Side-chain replacements in a minibinder against Avd

An exposed phenylalanine, flanked along its helix by acidic residues, marks a largely helical site on Avd, a protein of bacterial diversity-generating retroelements. Avd is the target here, and its partner is a 94-residue minibinder. All structures and binding outcomes are computed predictions, not measurements.

Target sequence: MEVRMDERKQSPIFARTSDFIIWLLDHTEKFPKSERFRMGKRIEDSVFSFYELLIEATRSTKRKRQLLIQADVELEKLRLYVRMSQQRRLTSLPQYRFAAGVLIEIGKLLGGWLKTVPEI

Starting binder sequence: MSEELADAFYEVLRLLREAGASPPSPEPEEFVPTPDEARAVRIVLEDPTDDGAWARRGARLGAIIIADQSPNHPRAQAVAGYVLRELDEHERRQ

Predicted complex (target, then binder):
């Protein structure tokens, strides 16, 4: 009898987002103290909300499309906050390019998931 | 957010991240927090404000992520388990 792997962790969007969150937490921890509870908190709150919405979407049939649309809004907020952190010199240009690239990939995965959920 | 709560929150996140980044041990571990680590967890647990609730949400999510990403990593499992047990115990007392 084989023990099943956590199917959530087999999904590309969850794997990419988890890796990104770990990178982000390391990054925002290093912000100057004055920014950790302003820009840092905004980034962290947004990425936490995004991940929670993805989890809820796996558990809901009735609200799945609504939850994924909410996740897409949260992803747009993340993109904006990451750009602002680079503009405020909290994130270097190479760090910004990395983060922006990951967010594009996550957005493509989210868009693919949304296409599988019928509109009523 | 108070400076004390914010420092404690980031210390809990650092504890989780460092546990996940450490080399895997071949043997199961029990995690015994240092006094400073225990204090940071306690500050996050006991803050009665909306910021405290936010910090507990972040700590729980961080622990879940580390545990999920480190399935065969006794140190990471032990640290994440400690944080989750403390959060669960706190909720039962509410």

Each variant makes a replacement in the binder and is compared with the current lead, the best design up to that point.

1. Q: If the current lead acquires R57T, which way is binding expected to move?
A: Sharply downward. Binder Arg57, in helix 3, forms salt bridges with target Asp45 and Glu52 and a hydrogen bond with target Ser49. With threonine, the binder cannot be placed reliably on Avd. A short, neutral side chain probably lacks both the reach and the charge that this acidic patch calls for.

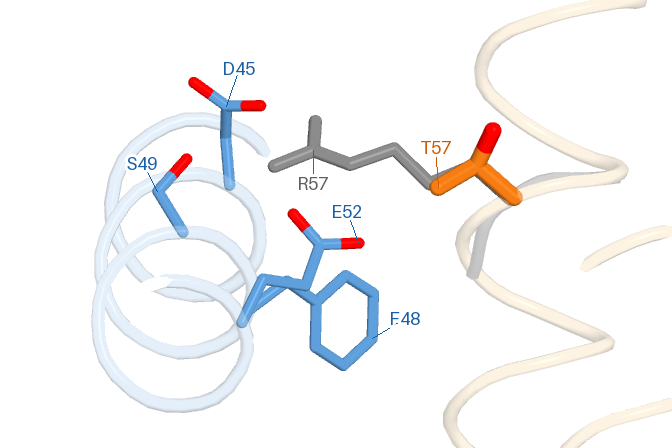
R57T is laid onto the earlier design's pose, with the old side chain gray, the new one orange and target Asp45, Ser49 and Glu52 blue. Each close-up shows one of several predicted models, with close polar atoms joined by dashes; only those that persist from model to model count as bonds in the text.

2. Q: Is R17Y predicted to strengthen or weaken the complex?
A: To weaken it greatly. From helix 1, binder Arg17 rests against target Asp26 and pairs with target Glu29. The tyrosine variant yields no dependable model of the complex. A plausible cause is that an uncharged, rigid ring cannot complement these carboxylates as a flexible, positive side chain does.

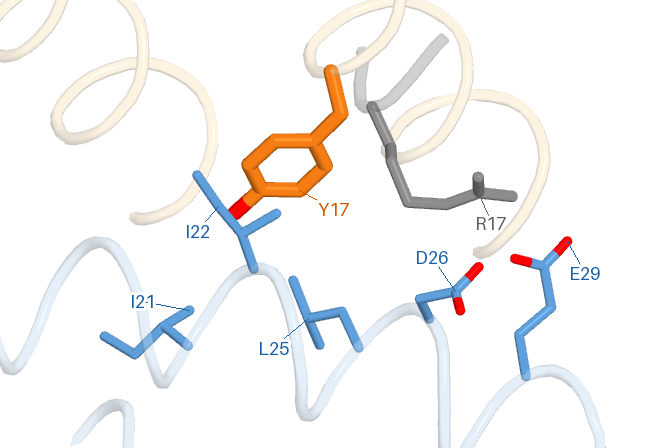
R17Y is shown with target Ile22, Leu25, Asp26 and Glu29.

3. Q: Does L61I impair predicted binding to the target?
A: No, it improves it, and this variant becomes the current lead. Binder Leu61, in helix 3, lies against target Phe48 and Tyr51. Isoleucine keeps those contacts and adds target Glu52. Elsewhere, binder Asp51 gains a salt bridge to target Lys41, while binder Gln69 leaves target Ser18. Branching nearer the backbone may seat the helix better against the aromatic rings.

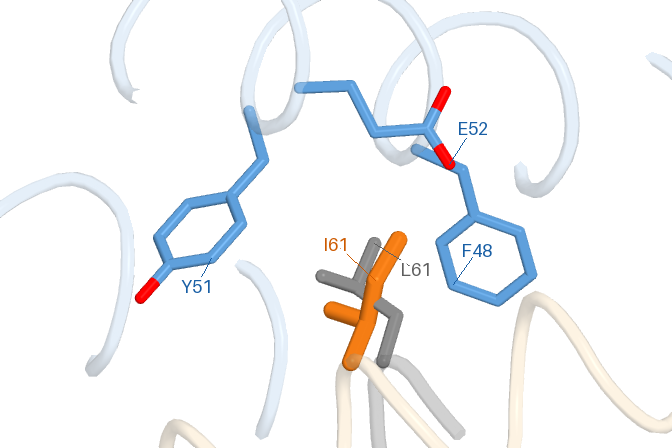
L61I is shown with target Phe48, Tyr51 and Glu52.

4. Q: Suppose the current lead takes on D68W. Where does predicted binding go?
A: Far down. Binder Asp68, in helix 3, makes a salt bridge with target Arg8 and touches target Lys9. Tryptophan instead leans on target Arg8 and Phe14. Although the charge pair disappears, the likelier problem is fitting such a large ring at this edge of the site.

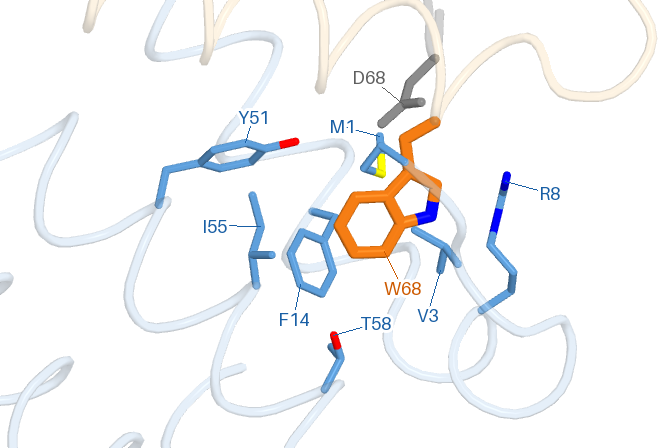
D68W appears beside target Arg8, Phe14, Tyr51 and Ile55.

5. Q: Does Q69D strengthen or weaken the modelled complex?
A: It weakens it severely. Binder Gln69, in helix 3, hydrogen-bonds to target Asp19. Aspartate puts a negative charge beside that same carboxylate, so attraction presumably turns into repulsion. Farther along the interface, binder Trp54 also loses contact with target Phe48.

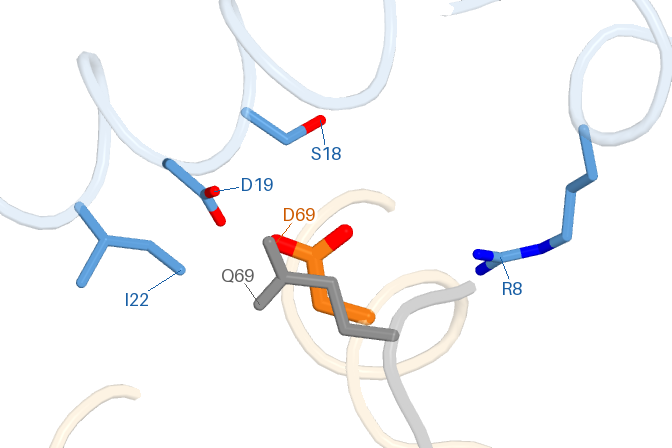
Q69D appears beside target Arg8, Ser18, Asp19 and Ile22.

6. Q: Is I65T expected to impair binding?
A: Yes, severely. Binder Ile65, in helix 3, nestles among target Ser18, Ile21, Ile22 and Tyr51. With threonine, no trustworthy bound arrangement emerges. Threonine shares isoleucine's branching but is smaller and carries a hydroxyl, which probably leaves this mostly nonpolar patch poorly covered.

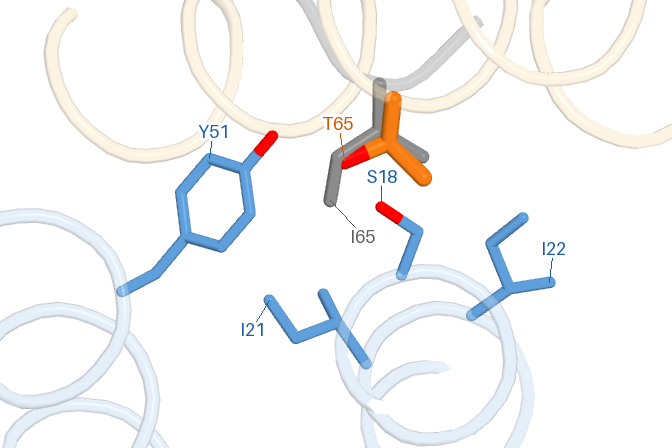
I65T is drawn with target Ser18, Ile21, Ile22 and Tyr51.

7. Q: With R57K in the current lead, in which direction would computed binding move?
A: Downward. Lysine preserves the packing and salt bridge with target Glu52, but gives up the links that binder Arg57 makes to target Asp45 and Ser49. The loss is milder than with threonine. Positive charge therefore seems to do part of the job, while arginine's broad guanidinium group spans more of the patch.

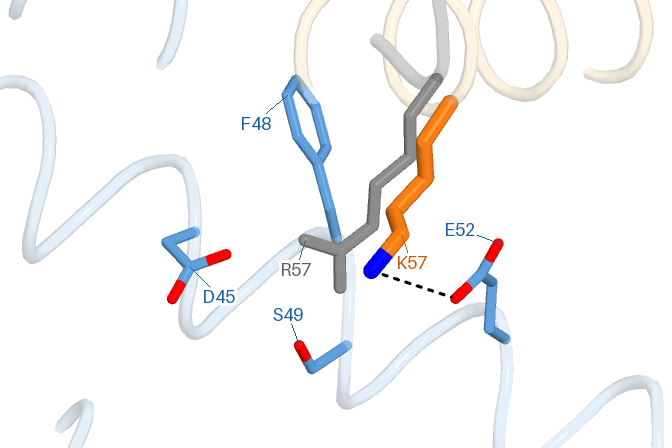
R57K is drawn with target Asp45, Phe48, Ser49 and Glu52.

8. Q: Is the complex predicted to be stronger or weaker with D68L?
A: Weaker. Where binder Asp68 engages target Arg8 and Lys9, leucine only grazes target Tyr51. A fairly bulky hydrophobic group seems to find little useful packing beside these charged residues. The penalty is smaller than for tryptophan, which is consistent with size playing a part.

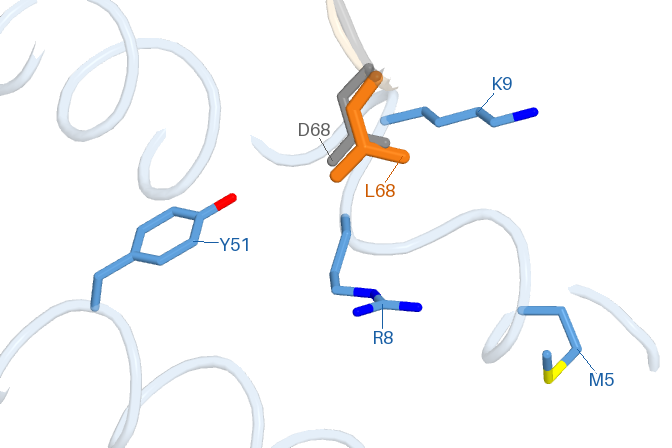
D68L is shown with target Met5, Arg8, Lys9 and Tyr51.

9. Q: Does E3S impair modelled binding?
A: No, it stays about the same, and the current lead keeps its glutamate. Binder Glu3, early in helix 1, forms a salt bridge with target Lys33, whereas serine has no lasting partner. Binder Arg57 also gains contact with target Phe48 and loses its salt bridge to target Asp45. The pairing with target Lys33 appears dispensable, as charge pairs exposed to water often are.

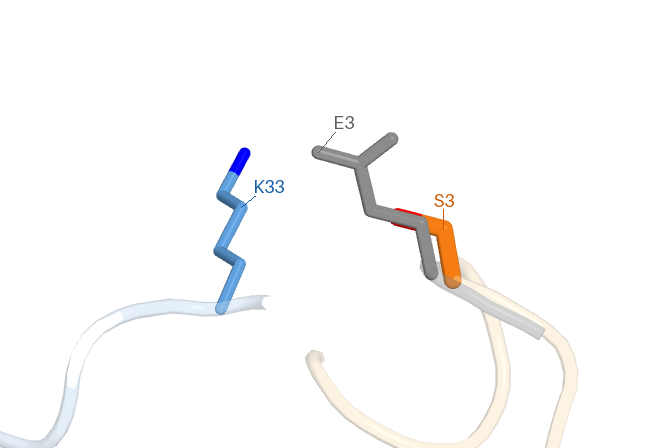
E3S is shown with target Lys33.

10. Q: If I65K enters the current lead, which way does predicted binding shift?
A: Steeply downward. Binder Ile65 covers the surface around target Ile21, Ile22 and Tyr51, and with lysine there the binder's position becomes uncertain. Burying a charged amine among largely nonpolar side chains is costly, and that is the likely difficulty here.

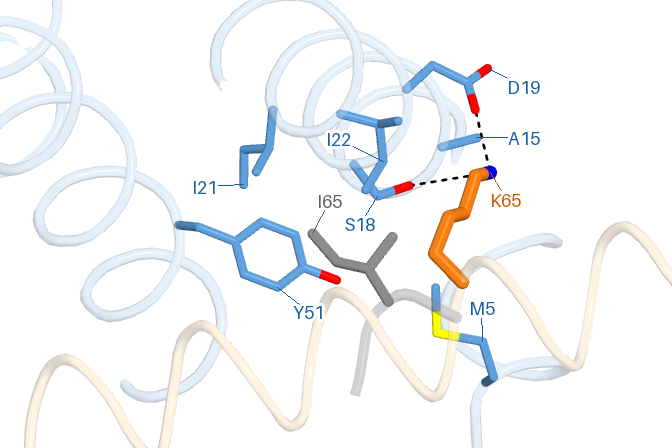
I65K appears beside target Ser18, Asp19, Ile21, Ile22 and Tyr51.

11. Q: Does I64F strengthen or weaken the predicted complex?
A: It weakens it. Binder Ile64, in helix 3, only brushes target Arg8 and Tyr51, and phenylalanine makes no consistent contact with Avd. Binder Arg17 even gains a salt bridge to target Asp26. The contacts do not readily explain this decline.

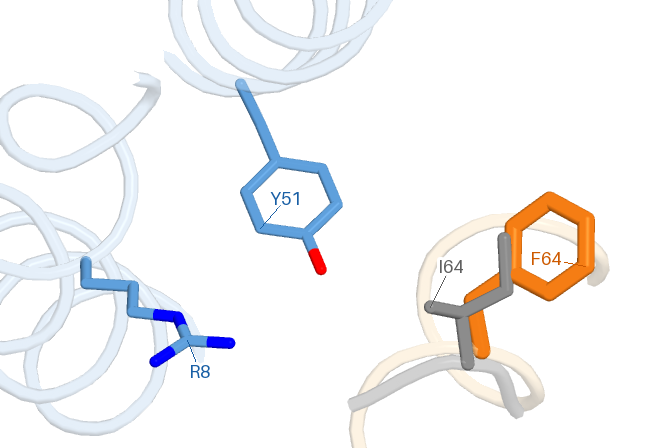
I64F appears beside target Arg8 and Tyr51.

12. Q: Does I65M impair computed binding?
A: Yes, it does. Methionine retains the contacts of binder Ile65 with target Ser18, Ile21 and Tyr51, but misses target Ile22, which binder Arg17 now touches. Binder Gln69 trades its hydrogen bond to target Asp19 for contact with target Ser18. Staying hydrophobic costs less than threonine or lysine does, yet isoleucine's compact, branched shape apparently matters too.

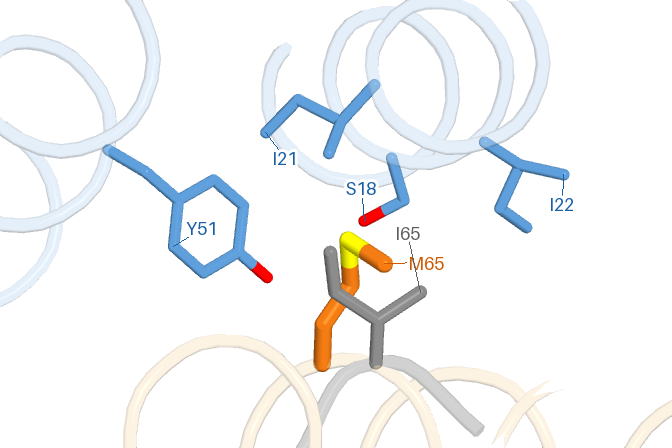
I65M is drawn with target Ser18, Ile21, Ile22 and Tyr51.

13. Q: Suppose the current lead acquires G62M. Where is binding expected to go?
A: Sharply upward, and this variant becomes the current lead. Binder Gly62, in helix 3, has no stable contact with Avd. Methionine reaches target Ile22, and binder Arg17 settles against that residue as well. The new side chain probably fills vacant space over a hydrophobic surface, and replacing glycine may also steady the helix.

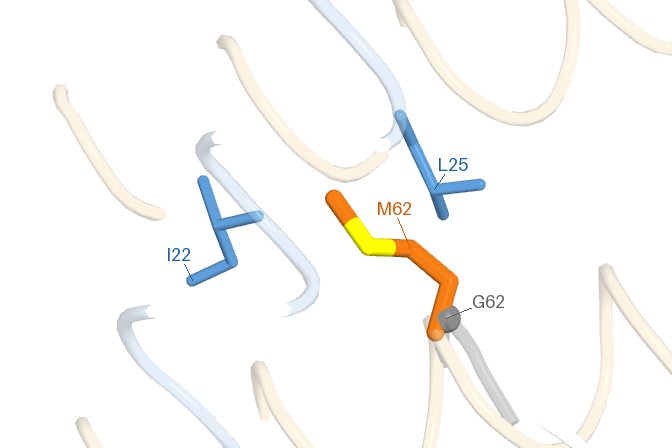
G62M is drawn with target Ile22 and Leu25.

14. Q: Is D68R predicted to strengthen or weaken the complex?
A: To weaken it greatly. The contacts of binder Asp68 with target Arg8 and Lys9 give way to glancing ones with target Phe14, Tyr51 and Ile55. Arginine brings both bulk and positive charge to a basic stretch of Avd, and the two may work against it together.

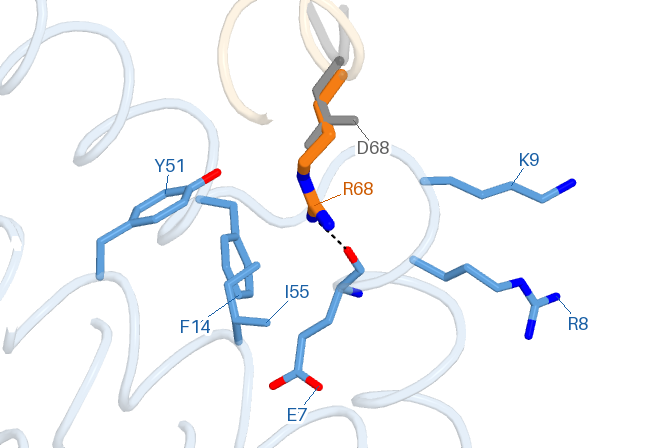
D68R is shown with target Arg8, Lys9, Phe14, Tyr51 and Ile55.

15. Q: Is I61W expected to impair binding?
A: Yes, by a wide margin. Like binder Ile61, tryptophan meets target Phe48, Tyr51 and Glu52, and it adds packing with target Ile55 and a hydrogen bond to target Glu52. However, binder Trp54 loses its packing against target Phe48, as does binder Arg57 against target Glu52. The large ring may win its own contacts by displacing its neighbours.

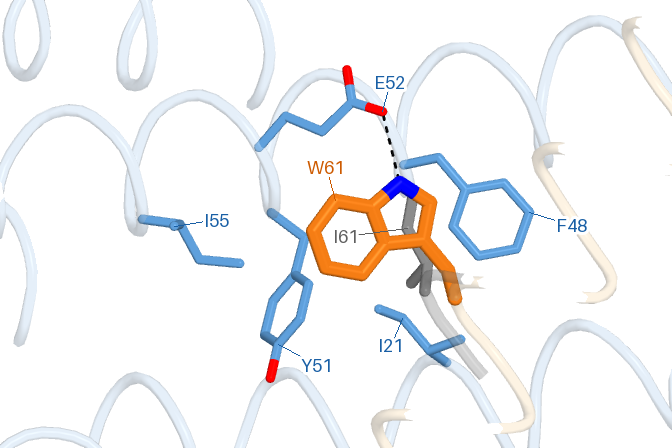
I61W is shown with target Phe48, Tyr51, Glu52 and Ile55.

16. Q: With W54H in the current lead, in which direction would predicted binding move?
A: Upward, and this variant becomes the current lead. Binder Trp54, in helix 3, lies against target Lys41, Glu44 and Phe48 and hydrogen-bonds to target Asp45. Histidine keeps all of this, adding packing with target Phe37 and Asp45 and a hydrogen bond to target Glu44. The smaller ring may simply fit better, so the new hydrogen bond need not be the cause.

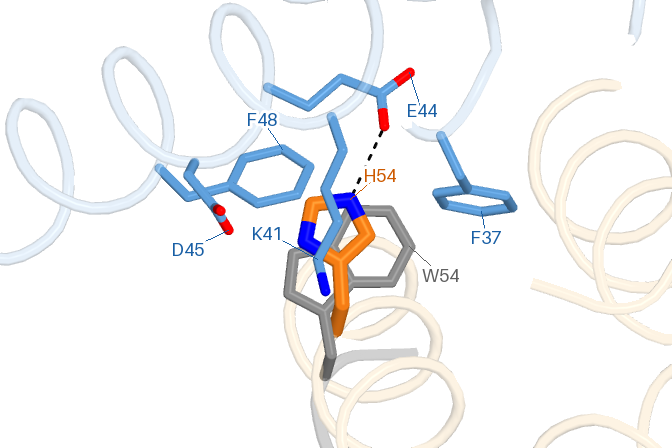
W54H appears beside target Phe37, Lys41, Glu44, Asp45 and Phe48.

17. Q: Does H54F strengthen or weaken the modelled complex?
A: Neither to any clear degree, so histidine stays in the current lead. Phenylalanine still touches target Lys41, Glu44, Asp45 and Phe48, but lacks the hydrogen bonds of binder His54 and its contact with target Phe37. This suggests that a compact aromatic ring matters more here than hydrogen bonding.

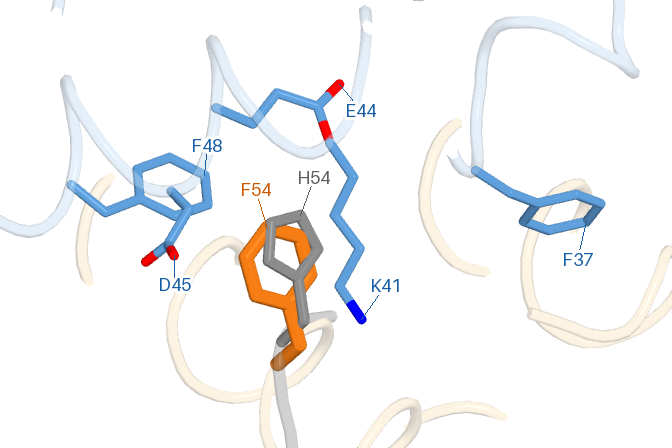
H54F appears beside target Phe37, Lys41, Glu44, Asp45 and Phe48.

18. Q: Does D68G impair predicted binding?
A: No, it is left essentially intact, and the current lead keeps its aspartate. Glycine gives up the salt bridge from binder Asp68 to target Arg8 and the contact with target Lys9, with nothing persistent in their place. The losses with tryptophan, leucine and arginine therefore probably reflect what those larger side chains introduce, more than the missing charge pair.

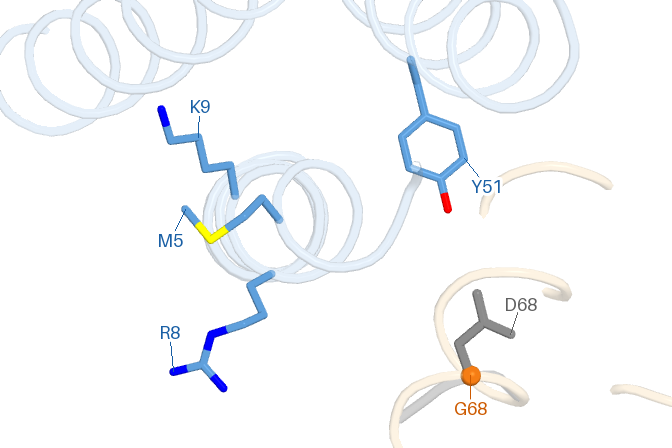
D68G is drawn with target Met5, Arg8, Lys9 and Tyr51.

The best design overall carries W54H/L61I/G62M. It is predicted to bind far better than the starting design, and its interface is modelled with confidence.

Final binder sequence: MSEELADAFYEVLRLLREAGASPPSPEPEEFVPTPDEARAVRIVLEDPTDDGAHARRGARIMAIIIADQSPNHPRAQAVAGYVLRELDEHERRQ

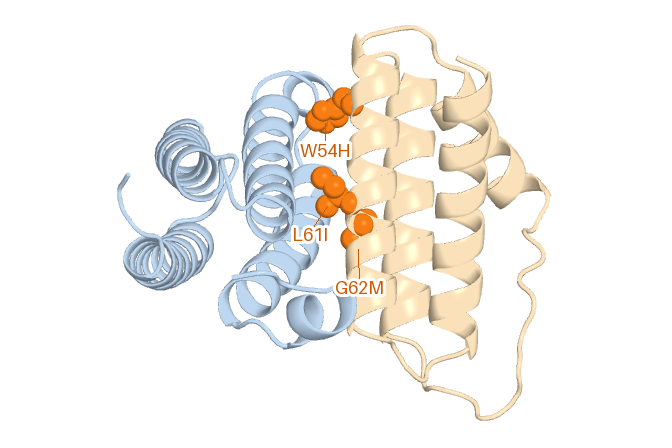
The whole final complex has the target in pale blue and the binder in pale orange, with side chains that differ from the start as orange spheres.

The predictions favor an interface built mainly on binder helix 3, with a closely fitted hydrophobic centre. Binder Ile61 sits against target Phe48 and Tyr51, binder Met62 reaches target Ile22, and binder Ile65 covers target Ile21, Ile22 and Tyr51. At binder position 54, a compact ring, either histidine or phenylalanine, suits the surface between target Lys41 and Phe48.

Around that centre, they favor partners for Avd's acidic residues: binder Arg57 for target Asp45 and Glu52, binder Arg17 for target Asp26 and Glu29, and neutral binder Gln69 for target Asp19. Binder Tyr10, Leu13 and Arg14 also contact Avd from helix 1, though no variant tests them. The salt bridges from binder positions 3 and 68 appear optional.

On the binder, the predictions disfavor bulky side chains at position 68, tryptophan at 61, phenylalanine at 64 and a negative charge at 69. They also argue against giving up arginine at 17 or 57, or exchanging isoleucine at 65 for a polar, charged or unbranched side chain.